User: The target is a type II toxin-antitoxin system RelE/ParE family toxin from Gammaproteobacteria: MIMPRVFRTRSFNRSMRRTTLSDAALYRSVREMEAGLVDADLGGGIFKKRVALPGRGKRGSVRIIVATQRGGHRFFLFGYEKNERAAITNAERDALQLYASEFLRMSTAQLNRAVEYGDLQEIGHDEDP
The starting nanobody is: QVQLQESGGGLVQAGGSLTLSCAVSGLTYRVKAMGWFRQAPGKEREFVAAINLGDGSTYYTDSVKGRFTISRDNAKNTVFLQMNSLKPEDTAVYYCAAARFNVRSPENFTILAEYWGQGTQVTVSS
How does it sit?

Model: Mostly through CDR3, which lies against target helices around Arg10 and from Glu92 to Glu102. Numbering is sequential along each chain, not by an antibody scheme. All structures and binding changes here are computed, not measured. Each mutant is built on, and compared with, the best design so far.

User: What does Ile111→Asn do in CDR3?

Model: It gives a large predicted loss. Ile111 nestles against the target's Phe78, Glu92, Ala95 and Leu96, while its backbone hydrogen-bonds to Ser11. The mutant cannot be placed reliably; a polar amide probably suits this largely hydrophobic patch poorly.

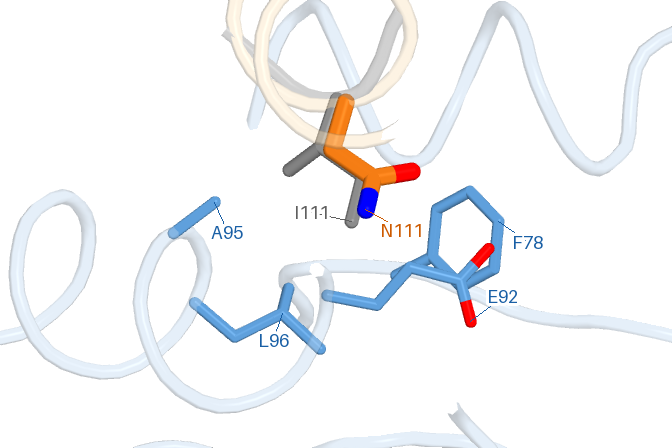
Ile111→Asn overlaid on the starting pose near Phe78, Glu92, Ala95 and Leu96, with the old side chain gray, the new orange and target residues blue. Here and below, any dashes link polar atoms that lie close in one sampled model; the text follows the consensus of the predictions, so the two can differ.

User: And Glu107→Tyr, in the same loop?

Model: It is predicted to bind worse. Glutamate rests against the target's Glu92, whereas tyrosine meets Ala91 instead, apparently a poor trade.

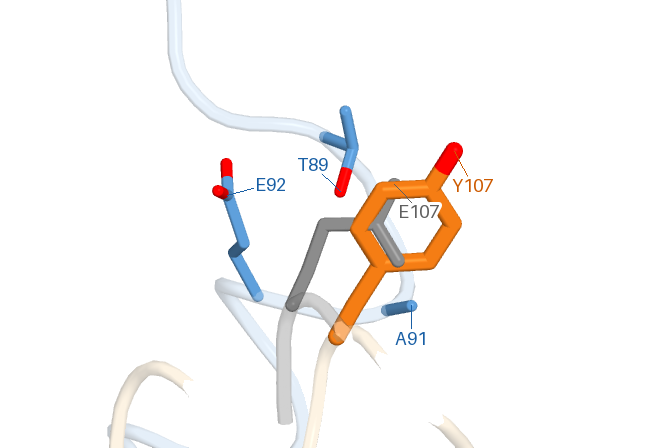
Glu107→Tyr beside target Thr89, Ala91 and Glu92.

User: What about Glu107→Asp?

Model: Predicted binding is improved, and this becomes the best design so far. Aspartate still touches the target's Glu92, despite their like charges, and adds a hydrogen bond to Thr89. The shorter side chain seems to position its carboxylate for that bond.

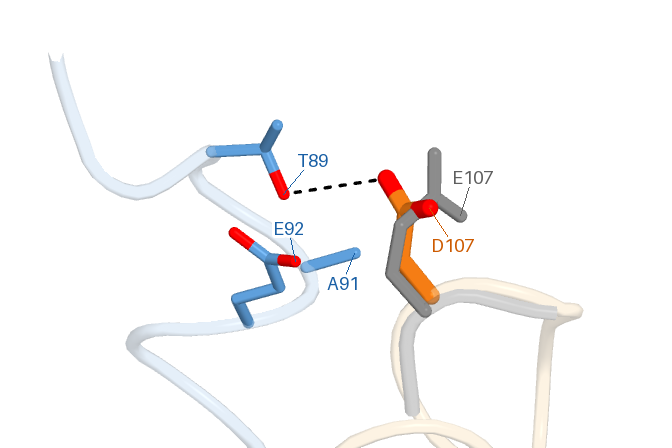
Glu107→Asp with target Thr89, Ala91 and Glu92.

User: How does Arg30→Tyr fare in CDR1?

Model: It is predicted to weaken binding. Arg30 forms a salt bridge with the target's Asp119, which neutral tyrosine cannot replace, and the ring finds no lasting partner. The binder's Glu114 also loses its backbone hydrogen bond to target Arg10.

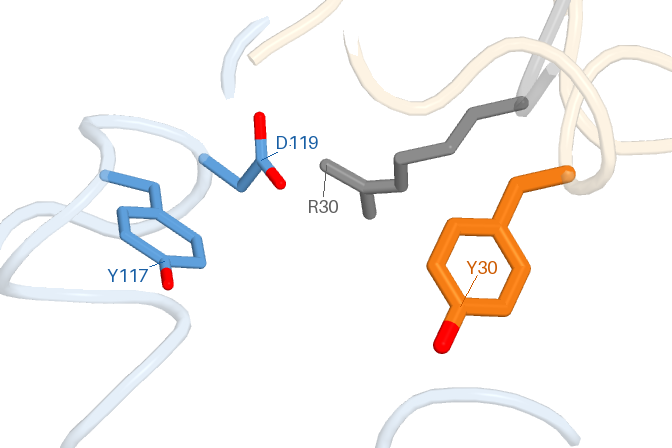
Arg30→Tyr near target Tyr117 and Asp119.

User: Back in CDR3, Thr110→Val?

Model: Predicted binding is essentially unchanged, so threonine stays. It has no persistent target contact, and valine only grazes Phe78, Arg85 and Glu92. Hydrogen bonds appear from the binder's Gln1 and Asn108 to the target backbone, without evident benefit.

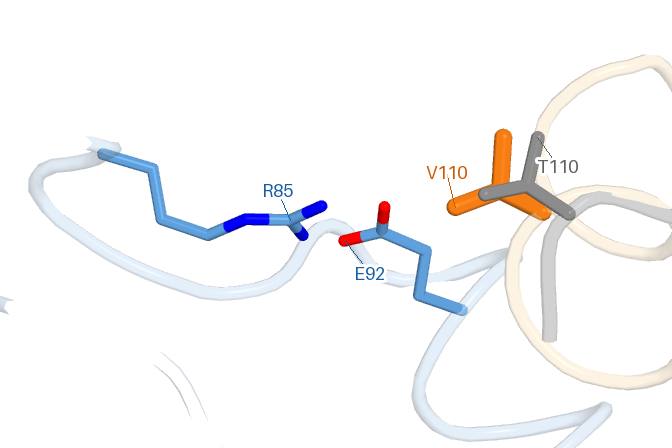
Thr110→Val near target Arg85 and Glu92.

User: What happens with Arg100→Asn?

Model: It is predicted to impair binding severely. In this design, Arg100 of CDR3 makes salt bridges with the target's Glu102 and Asp119. Asparagine lacks both the charge and the reach, which may be why no dependable pose emerges.

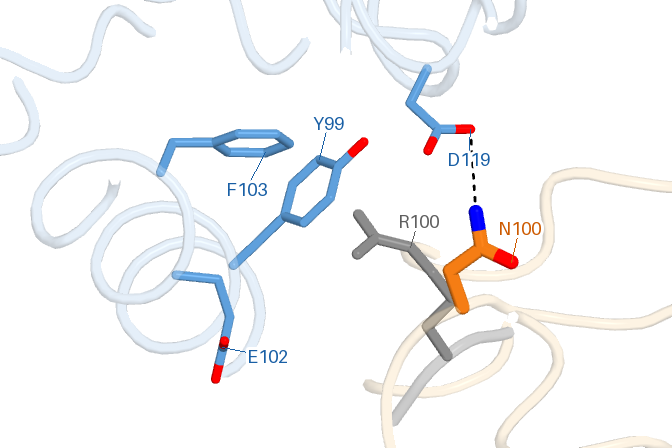
Arg100→Asn among target Tyr99, Glu102, Phe103 and Asp119.

User: And Glu114→Lys?

Model: The predicted loss is large. Glu114 in CDR3 lies against the target's Arg10 and Tyr99, hydrogen-bonding to Tyr99 and, through backbone, to Arg10. The mutant's placement is uncertain, but lysine would plausibly bring a positive charge beside Arg10 and forfeit the bond to Tyr99.

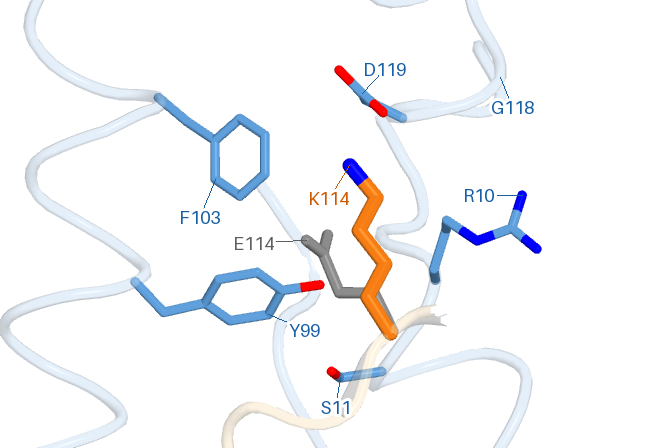
Glu114→Lys overlaid on the earlier pose near target Arg10, Ser11, Tyr99 and Asp119.

User: What about its neighbor, with Tyr115→Thr?

Model: That mutant is predicted to bind far worse. Tyr115 leans on the target's Arg10 and hydrogen-bonds to Asp119. Threonine keeps neither contact, probably because it is too short, and new contacts from the binder's Arg100 and Ile111 do not compensate.

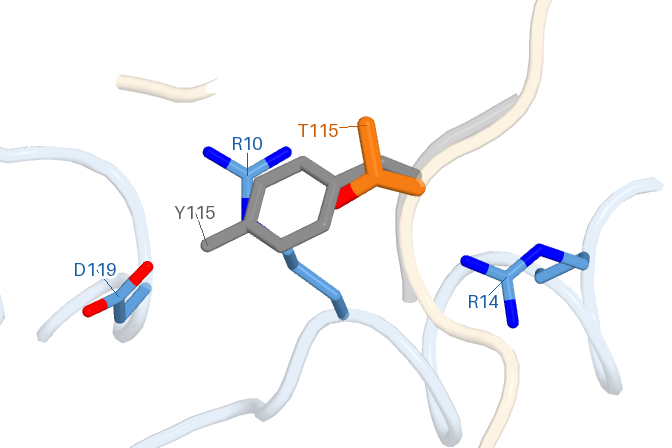
Tyr115→Thr with target Arg10, Arg14 and Asp119.

User: How about Phe101→His in CDR3?

Model: There is no clear change in predicted binding, so phenylalanine remains. Both rings lie against the target's Leu98 and Tyr99, while histidine turns the contact with Glu102 into a hydrogen bond. Keeping a flat ring may be enough here.

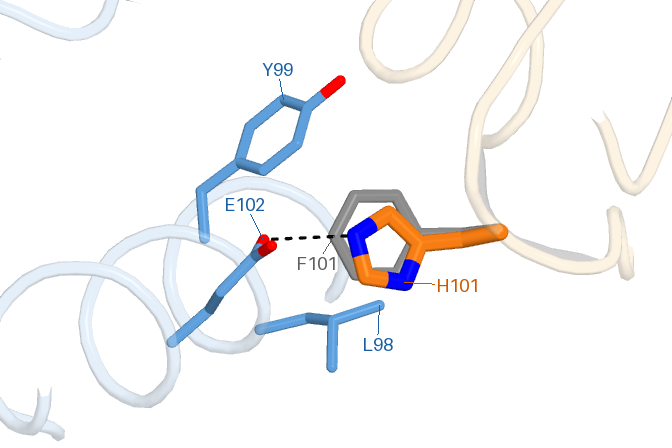
Phe101→His beside target Leu98, Tyr99 and Glu102.

User: What does Leu112→Tyr do?

Model: Predicted binding is reduced. Leu112 in CDR3 fits against the target's Ala95 and Tyr99, and tyrosine keeps only Tyr99. Its bulk seems to disturb the loop: despite some new contacts, the binder's Arg100 loses its bridge to Glu102, Phe101 leaves Leu98, and Asp107 loses its bond to Thr89.

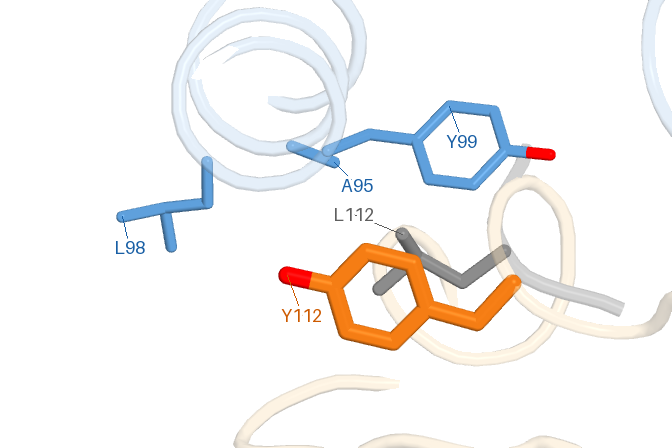
Leu112→Tyr near target Ala95, Leu98 and Tyr99.

User: And Leu112→Asp?

Model: It is predicted to weaken binding sharply, and the complex has no trustworthy arrangement. Replacing leucine with a charged group against the target's Ala95 and Tyr99 probably sacrifices hydrophobic contact and carries a cost for shedding water.

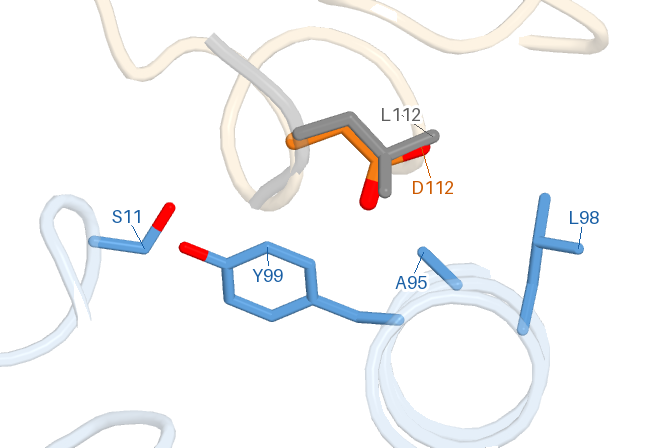
Leu112→Asp overlaid on the earlier pose near target Ser11, Ala95, Leu98 and Tyr99.

User: What comes of Tyr115→Phe?

Model: Predicted binding holds about level, and tyrosine is retained. Phenylalanine still rests on the target's Arg10, though the hydrogen bond to Asp119 goes, as does the backbone bond between binder Glu114 and Arg10. This suggests the ring matters more than its hydroxyl.

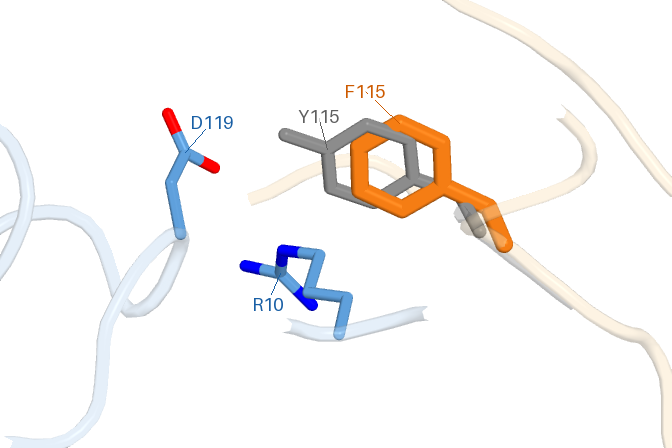
Tyr115→Phe with target Arg10 and Asp119.

User: How does Asn108→Tyr fare?

Model: It brings a large predicted gain and joins Asp107 in the best design so far. Asn108 in CDR3 only brushes the target's Ala91 and Ala95, whereas tyrosine settles against both and reaches Asp94. The binder's Asp107 also gains contact with Ala91. The small alanines probably leave room for a broad ring to cover the helix.

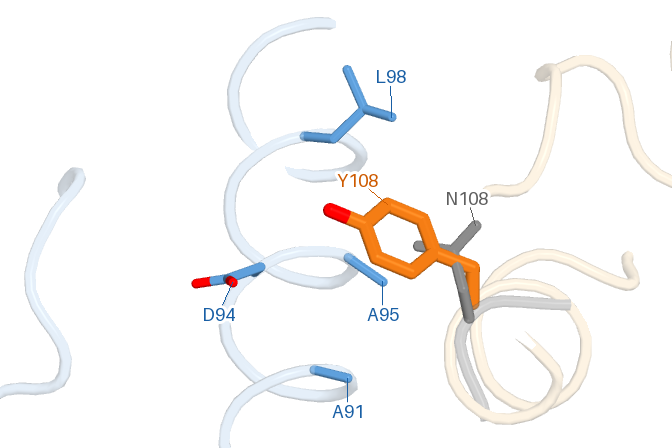
Asn108→Tyr beside target Ala91, Asp94, Ala95 and Leu98.

User: What about Asp107→Met?

Model: It is predicted to bind much worse. Aspartate now touches the target's Thr89, Ala91 and Glu92, hydrogen-bonding to Thr89, while methionine keeps only Glu92. Removing the like charge apparently cannot repay the lost bond and close fit.

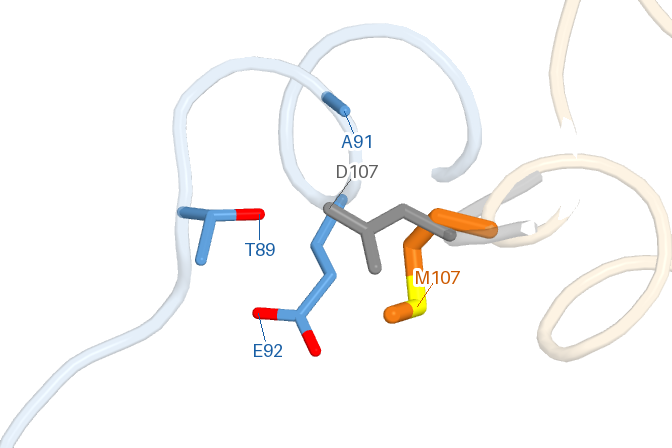
Asp107→Met with target Thr89, Ala91 and Glu92.

User: And Tyr115→Val?

Model: The result is a predicted loss. Valine just skims the target's Arg10 and cannot bond to Asp119, and binder Glu114 loses its backbone bond to Arg10. Like threonine, it seems a poor substitute for a ring lying along the arginine.

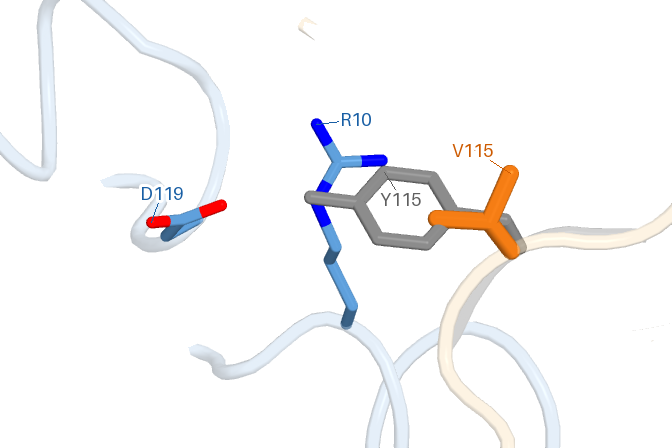
Tyr115→Val near target Arg10 and Asp119.

User: Which design is best overall?

Model: The one carrying Glu107→Asp/Asn108→Tyr, which has a confidently modelled interface and is predicted to bind far better than the start: QVQLQESGGGLVQAGGSLTLSCAVSGLTYRVKAMGWFRQAPGKEREFVAAINLGDGSTYYTDSVKGRFTISRDNAKNTVFLQMNSLKPEDTAVYYCAAARFNVRSPDYFTILAEYWGQGTQVTVSS

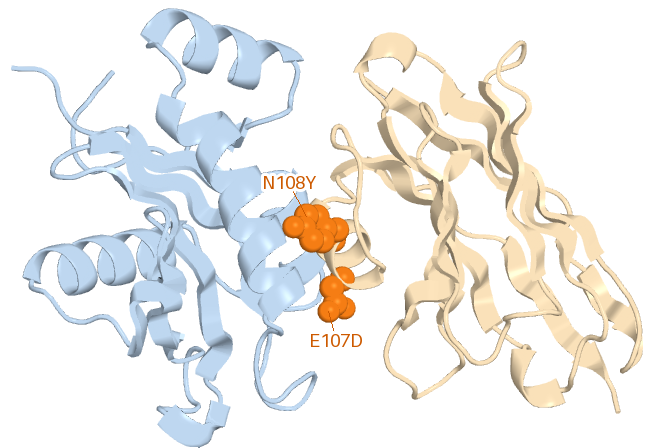
The whole final complex, with the target pale blue, the binder pale orange and the side chains that differ from the start as orange spheres.

User: So what does this target want from a binder?

Model: The predictions favor a hydrophobic CDR3 center: Ile111 against the target's Phe78, Ala95 and Leu96, and Leu112 against Ala95 and Tyr99. Beside it, they favor tyrosine at binder position 108, covering target Ala91 to Ala95, and a short aspartate at 107, bonding to Thr89.

Around that center, the binder's Arg30 and Arg100 complement the target's acidic Asp119 and Glu102, while its Glu114 and an aromatic ring at 115 meet target Arg10. Binder position 101 accepts phenylalanine or histidine, and 110 threonine or valine.

The changes to avoid, by these predictions, are a polar residue at 111, charge or extra bulk at 112, larger side chains at 107, small ones at 115, charge reversal at 114, and loss of the arginine at 30 or 100.